Designing a nanobody against aminodeoxychorismate synthase component 2

The target, aminodeoxychorismate synthase component 2 from Bacteroidota (possibly a single domain of it): MNLSEVYHGVSTSIALVQPVSGKSEKLFQGLPERIEVGRYHSWIVIDENFPASLEVTARDEHGYIMALQHKQFDVQGVQFHPESVLTPDGETIMRNWLR

The starting nanobody: QVQLVESGGGSVQAGGSLRLSCAASGYTFSIAMMGWFRQAPGKEREGVAALSRNGRYTYYADSVKGRFTVSLDNAKNTVYLQMNSLKPEDTALYYCAALQLGFFGRSPPDFPDYWGQGTQVTVSA

Folding the sequences together gives this model.
Amino acid sequence: MNLSEVYHGVSTSIALVQPVSGKSEKLFQGLPERIEVGRYHSWIVIDENFPASLEVTARDEHGYIMALQHKQFDVQGVQFHPESVLTPDGETIMRNWLR
Amino acid sequence: QVQLVESGGGSVQAGGSLRLSCAASGYTFSIAMMGWFRQAPGKEREGVAALSRNGRYTYYADSVKGRFTVSLDNAKNTVYLQMNSLKPEDTALYYCAALQLGFFGRSPPDFPDYWGQGTQVTVSA
């Protein structure tokens, strides 16, 4: 079974990860160490060929990358839908993105 | 990949109005949220307004609430910023940005300035 198909349209628990660069993390400011997010797409980001300019900021319970940021610039990425009703903290994430 | 193009900037006297547009092209189905940032000379870039594509979330900075309105035309993949009652402190370079599945903003990291060109808004007293 393709792991990505199991995650389509479900709530997923993710854990926040300390950025290795020492740069402060932006999107999850003020949130608990573990949050629930809505995951609609079937793609999974894995560590192979992970760009050296990026760093992980969240992983799911299986260790798959769920958020990342650039080590230098104000650029972030997520593998979940902050706008989903399945992401209760989505408004906070959106406000943090805009700071 | 997605391309974002800002337009609609210009010069206006205080109290006037402008409407900014940001057209998205390419793989636009990946866009979950779109928004506006601005940067005045010598200041940090700040978020101005944004909305999610599904309409669930809308954000305005306190300094623009009641004066600016963000909206989205999903058929055109275009976000708008209607700016009314403009003040000299609204003078800035305005940037469009998007949350795409995988990355916020524009293409990372097209050095030295990943925010692109922007569109200038100048408000005279």
């Amino acid at each position: 079974m393709n792991l990505s198909e199991v995650y389509h349209g479900v709530s997923t628990s993710i854990a926040l990860v300390q950025p290795v660069s020492g740069k402060s993390e932006k999107l999850f400011q003020g949130l608990p160490e573990r949050i629930e997010v809505g995951r609609y797409h079937s793609w999974i980001v894995i560590d192979e060929n992970f760009p050296a300019s990026l760093e992980v900021t969240a992983r799911d319970e299986h260790g798959y990358i769920m958020a990342l940021q650039h080590k230098q610039f104000d650029v972030q990425g997520v593998q979940f839908h902050p706008e989903s009703v399945l992401t209760p903290d989505g408004e906070t994430i959106m406000r943090n993105w805009l700071r | 990949q997605v391309q974002l193009v800002e337009s609609g900037g210009g010069s206006v006297q205080a109290g006037g109005s402008l409407r900014l547009s940001c057209a998205a092209s390419g793989y636009t189905f990946s866009i979950a949220m779109m928004g506006w940032f601005r940067q005045a000379p010598g200041k940090e870039r700040e978020g101005v307004a944004a909305l999610s594509r599904n309409g669930r979330y809308t954000y305005y900075a306190d300094s623009v609430k009641g004066r600016f309105t963000v909206s989205l035309d999903n058929a055109k993949n275009t976000v708008y910023l209607q700016m009314n009652s403009l003040k000299p402190e609204d003078t800035a370079l305005y940037y469009c940005a998007a949350l795409q599945l995988g990355f916020f903003g524009r293409s990372p990291p097209d050095f030295p300035d990943y925010w692109g060109q922007g569109t200038q808004v100048t408000v005279s007293a």

The site combined a helical patch of the target, including Met94, Trp97 and Leu98, with a strand around Val78 and a loop around His81 and Glu83. The binder's CDR1, CDR2 and framework covered the helix, CDR2 also reached target Glu83, and CDR3 met the strand and its neighbors. Residues are numbered sequentially along each chain, not by an antibody scheme.

All structures and binding effects here were computed, and none was measured. Each trial mutated the binder and was compared with the incumbent, the best design up to that point.

1. Proline in place of Tyr57, together with glycine in place of Pro109, was predicted to destabilize the complex greatly. Tyr57 in CDR2 had rested against target Glu83, Gly90, Glu91 and Met94, whereas Pro109 in CDR3 had no consistent partner. The variant could not be placed reliably on the target. Losing the aromatic ring or loosening CDR3 could each have contributed.

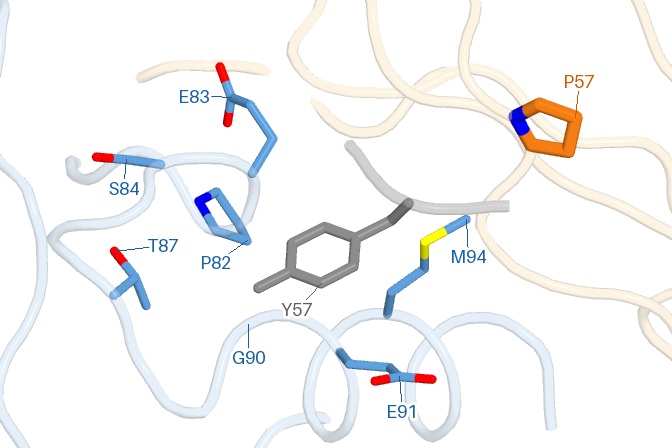
Proline in place of Tyr57, overlaid on the earlier pose near target Glu83, Glu91 and Met94, with the old side chain gray, the new one orange and target residues blue. Only one of the repeated predictions is pictured each time, with dashes for its possible hydrogen bonds; the description keeps to bonds found in a majority of the models.

2. Glutamine in place of Gly35 and alanine in place of Gly102 were together predicted to be strongly destabilizing. Gly35 in CDR1 had grazed target Trp97, and Gly102 in CDR3 had formed a main-chain hydrogen bond with target Val78. No dependable binding mode emerged. Glutamine may have crowded the tryptophan, but the two mutations were not separated.

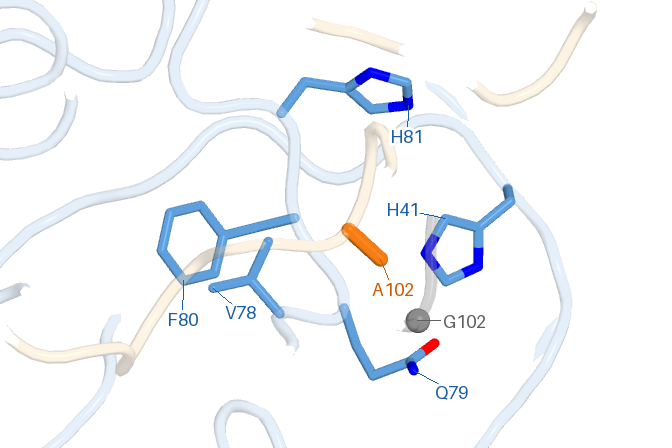
Alanine in place of Gly102, overlaid on the earlier pose beside target Val78 and Gln79.

3. Proline in place of Leu101 left predicted stability essentially unchanged. This CDR3 leucine had leaned on target His81, while proline only brushed that residue and Val78. The leucine's contact therefore seemed dispensable.

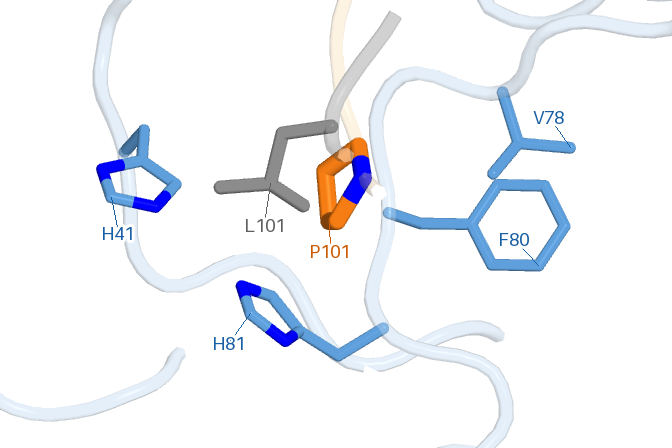
Proline in place of Leu101, near target Val78 and His81.

4. Threonine in place of Leu99, paired with phenylalanine in place of Gly102, was predicted to destabilize the complex severely. Leu99 in CDR3 had lightly touched target Pro82 and Trp97, and Gly102 had supplied the backbone bond to target Val78. The variant's placement was uncertain, and this trial alone could not apportion the loss.

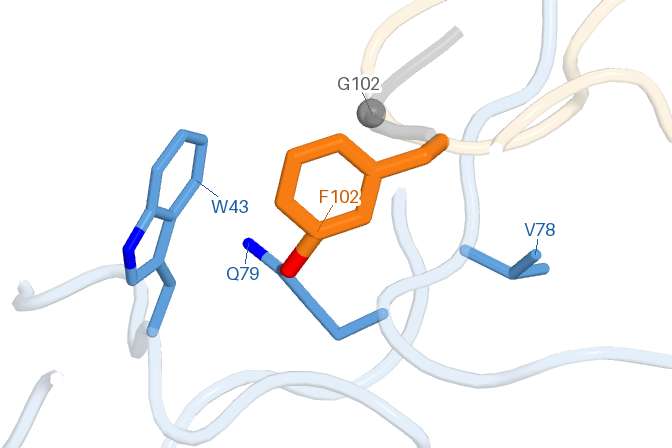
Phenylalanine in place of Gly102, near target Trp43, Val78 and Gln79.

5. Serine in place of Leu99 was predicted to be highly destabilizing, again with no trustworthy pose. The leucine's faint contacts with target Pro82 and Trp97 hardly explained so large an effect. Its hydrophobic bulk may have supported CDR3 or excluded water beside the tryptophan, which would also make threonine a suspect in trial 4.

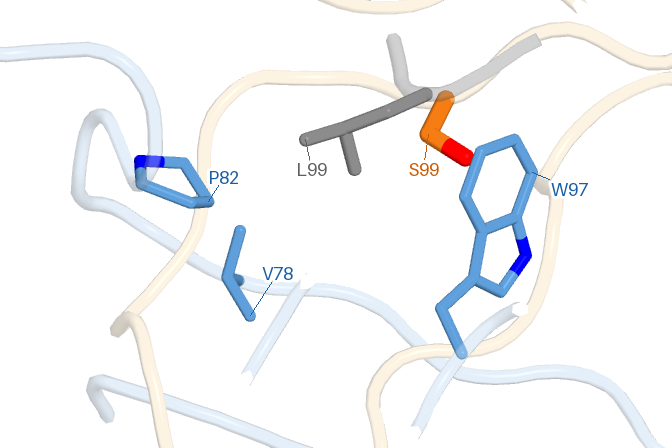
Serine in place of Leu99, overlaid on the earlier pose near target Val78, Pro82 and Trp97.

6. With lysine in place of Gly102, the complex was predicted to be about as stable as before. Lysine kept the main-chain bond to target Val78, added a backbone hydrogen bond with Gln79 and lay against Gly77. The pose shifted: binder Leu101 gained target Phe80 and binder Phe104 gained Pro51 and Leu68, while binder Phe103 and Phe111 lost target Leu68 and Phe73, respectively. Gains and losses may have cancelled, but position 102 evidently had room for a long side chain.

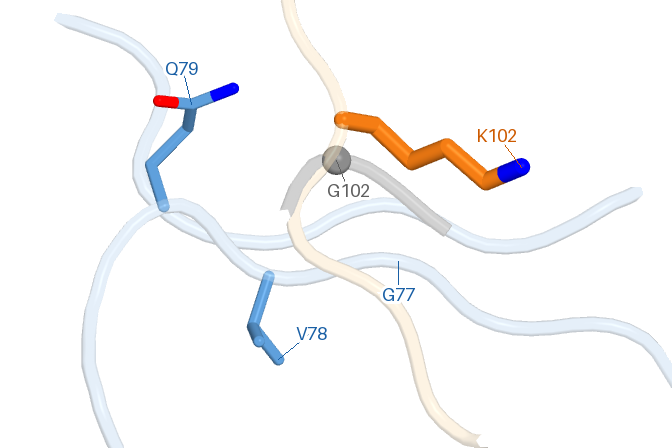
Lysine in place of Gly102, beside target Gly77, Val78 and Gln79.

7. Aspartate in place of Tyr57 was predicted to destabilize the complex, and the binder's position became uncertain. The ring had covered target Gly90 and Met94 between Glu83 and Glu91. A short, negative side chain probably gave up that cover and was repelled by the two glutamates. The starting design remained the incumbent.

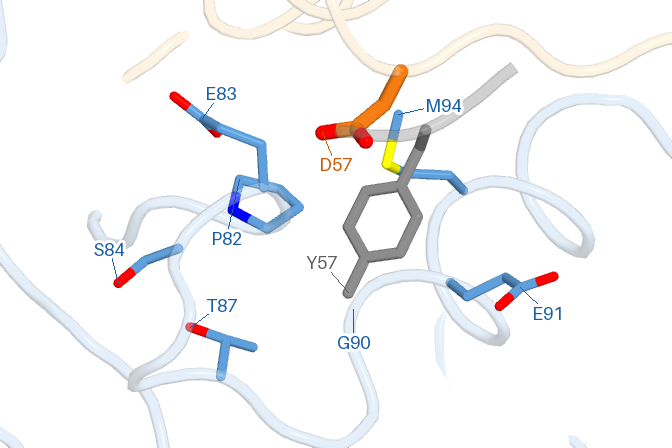
Aspartate in place of Tyr57, near target Glu83, Gly90, Glu91 and Met94.

8. Threonine in place of Tyr59 was predicted to stabilize the complex and was carried forward. The CDR2 tyrosine had lain across target Arg95 and Leu98, whereas threonine touched Met94 and hydrogen-bonded to Arg95. Binder Ala50 traded target Leu98 for Met94 and Trp97, and framework Trp115 gained a hydrogen bond to the backbone of target Asp74. The smaller residue plausibly let the binder settle against the helix, its methyl facing the methionine and its hydroxyl the arginine.

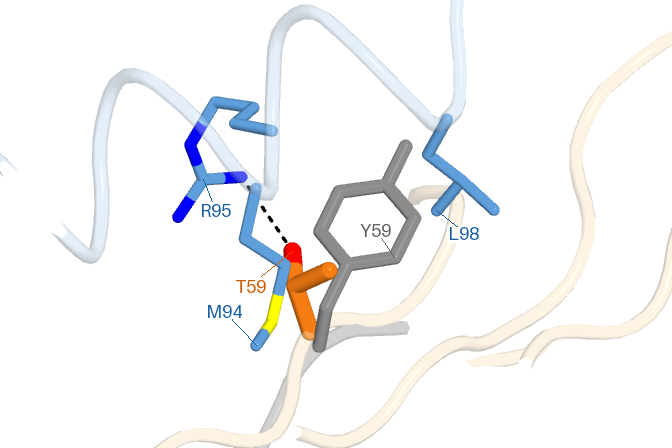
Threonine in place of Tyr59, beside target Met94, Arg95 and Leu98.

9. Phenylalanine in place of Leu99 was predicted to be destabilizing. In the new incumbent, leucine nestled against target Gln76 and Trp97. The ring kept both and reached Leu27 and Val78, but binder Trp115 lost its bond to target Asp74. The extra bulk may have displaced the binder, so that added contacts came with a poorer fit.

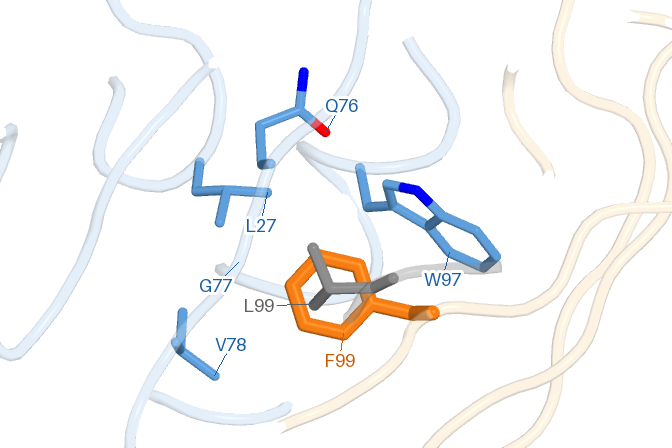
Phenylalanine in place of Leu99, among target Leu27, Gln76, Val78 and Trp97.

10. Phenylalanine in place of Tyr57, combined with isoleucine in place of Gly102, was predicted to stabilize the complex, and both mutations entered the incumbent. Phe57 kept the tyrosine's partners, suggesting that the hydroxyl was unnecessary. Ile102 preserved the backbone bonds that glycine by then made with target Val78 and Gln79, and added packing against those residues and Val45, Ala67, Leu68 and Gly77. Binder Phe111 also gained target Leu68 and Val75. Covering this largely nonpolar patch was a plausible source of the gain, although neither mutation was tested alone.

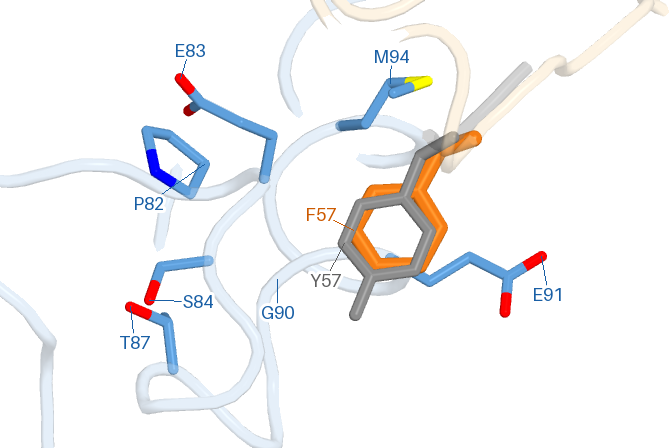
Phenylalanine in place of Tyr57, near target Glu83, Gly90, Glu91 and Met94.

11. Asparagine in place of Ala50 was predicted to destabilize the complex sharply and yielded no credible placement. The CDR2 alanine had fitted against target Met94 and Trp97. A larger, polar amide probably lacked both space and hydrogen-bond partners there.

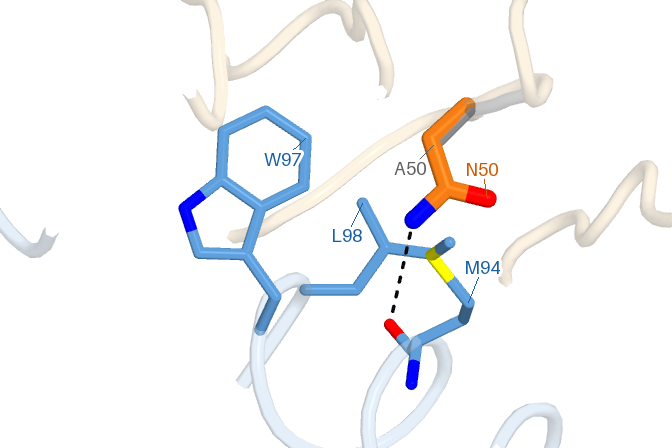
Asparagine in place of Ala50, near target Met94, Trp97 and Leu98.

12. Arginine in place of Gly35, along with lysine in place of Gly55, was predicted to cause a large loss of stability, leaving the binding mode unresolved. Gly35 had skimmed target Trp97, while Gly55 in CDR2 had no lasting contact. As in trial 2, crowding near the tryptophan was a possible cause, but the second mutation confounded it.

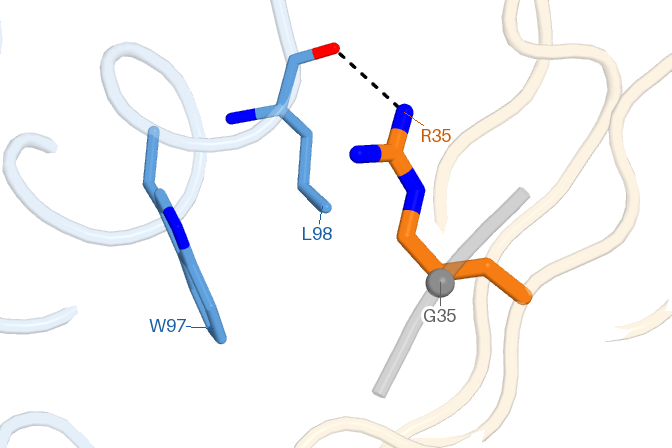
Arginine in place of Gly35, near target Trp97 and Leu98.

13. Phenylalanine in place of Ile102 was predicted to be roughly neutral, so isoleucine stayed. The ring packed only against target Leu68 and Gln79, but both backbone bonds survived, and binder Trp115 gained packing with target Asp74. Isoleucine's wider contacts thus appeared unnecessary. This tolerance also pointed toward Thr99 as the problem in trial 4, albeit in a different background.

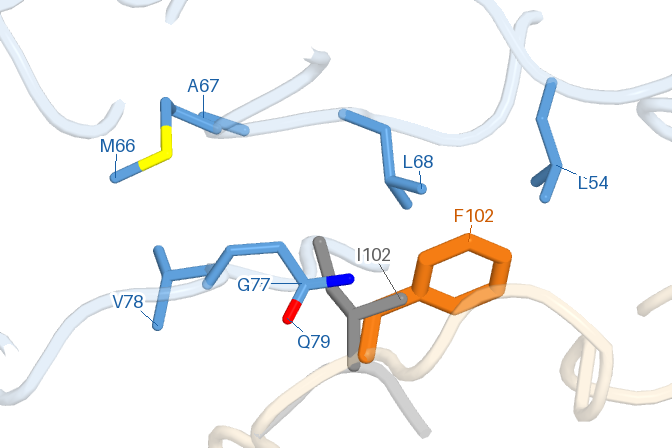
Phenylalanine in place of Ile102, near target Leu68, Val78 and Gln79.

14. Asparagine in place of Leu101 made no clear difference to predicted stability and was not kept. Leucine's packing with target Val78, Phe80 and His81 gave way to hydrogen bonds with His81 and the Phe80 backbone. Polar contacts apparently compensated for the nonpolar ones.

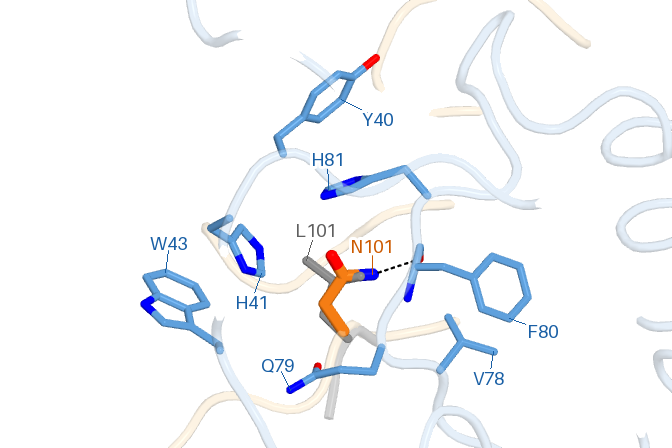
Asparagine in place of Leu101, beside target Val78, Phe80 and His81.

15. Methionine in place of Leu51, with serine in place of Phe104, was predicted neither to stabilize nor to destabilize the complex appreciably. Both residues at CDR2 position 51 only grazed target Met94. Phe104 in CDR3 had lacked a steady partner, and serine brushed target Trp43, Ile44, Val45 and Gln79. Binder Phe103 gained target His41 and binder Pro108 gained Leu68, without evident benefit, and the incumbent stood.

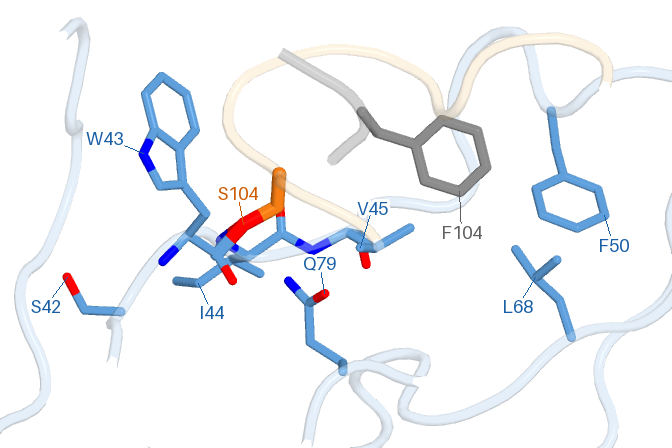
Serine in place of Phe104, near target Trp43, Ile44, Val45 and Gln79.

16. Leucine in place of Ala32 was predicted to stabilize the complex and was retained. The CDR1 alanine had scarcely reached target Pro82 and Glu83, whereas leucine pressed against His81. Covering the histidine ring may have outweighed the contact that binder Ala50 lost with target Met94.

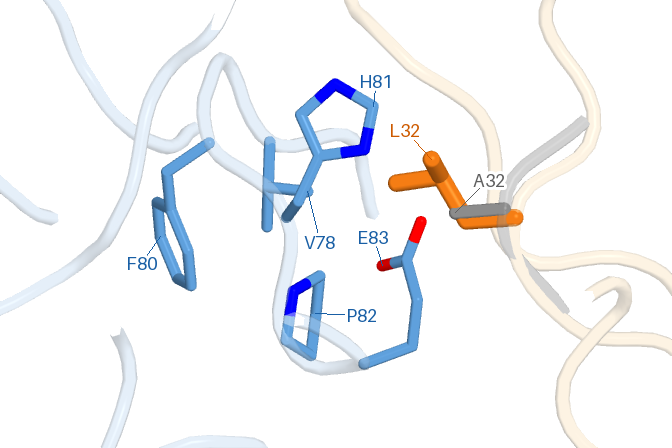
Leucine in place of Ala32, near target His81, Pro82 and Glu83.

The best design overall carried Leu32, Phe57, Thr59 and Ile102. Its interface was modelled confidently, and its complex was predicted to be far more stable than the starting one.

Its sequence: QVQLVESGGGSVQAGGSLRLSCAASGYTFSILMMGWFRQAPGKEREGVAALSRNGRFTTYADSVKGRFTVSLDNAKNTVYLQMNSLKPEDTALYYCAALQLIFFGRSPPDFPDYWGQGTQVTVSA

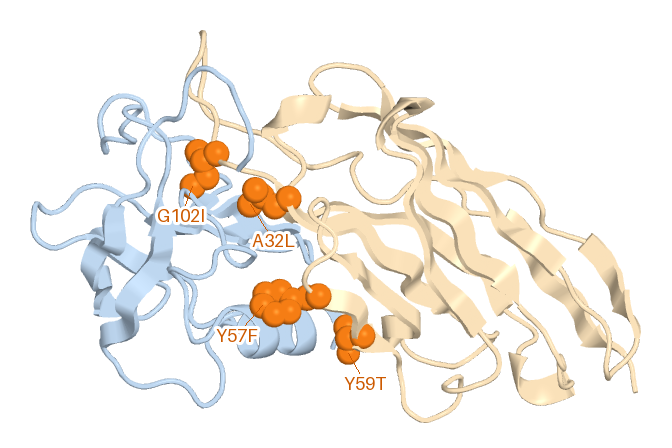
The final complex, with the target pale blue, the binder pale orange and the side chains that differ from the start as orange spheres.

At the target's helix, the predictions favored a close, mostly nonpolar fit. Binder Met33, Phe37, Ala50 and Ala97 surrounded target Trp97, with leucine at 99 preferred to a smaller polar or larger aromatic residue. They favored an aromatic ring at binder position 57, over target Gly90 and Met94, and threonine at 59, bonded to target Arg95.

Along the target's strand and loop, they favored backbone hydrogen bonds from binder position 102 to Val78 and Gln79, with isoleucine or phenylalanine serving similarly, and leucine at binder position 32 against His81. Binder position 101 was permissive, as 51 and 104 seemed to be. The predictions argued against aspartate at 57, asparagine at 50 and serine or phenylalanine at 99, and, less certainly because they appeared only in pairs, against proline at 57 and long side chains at 35.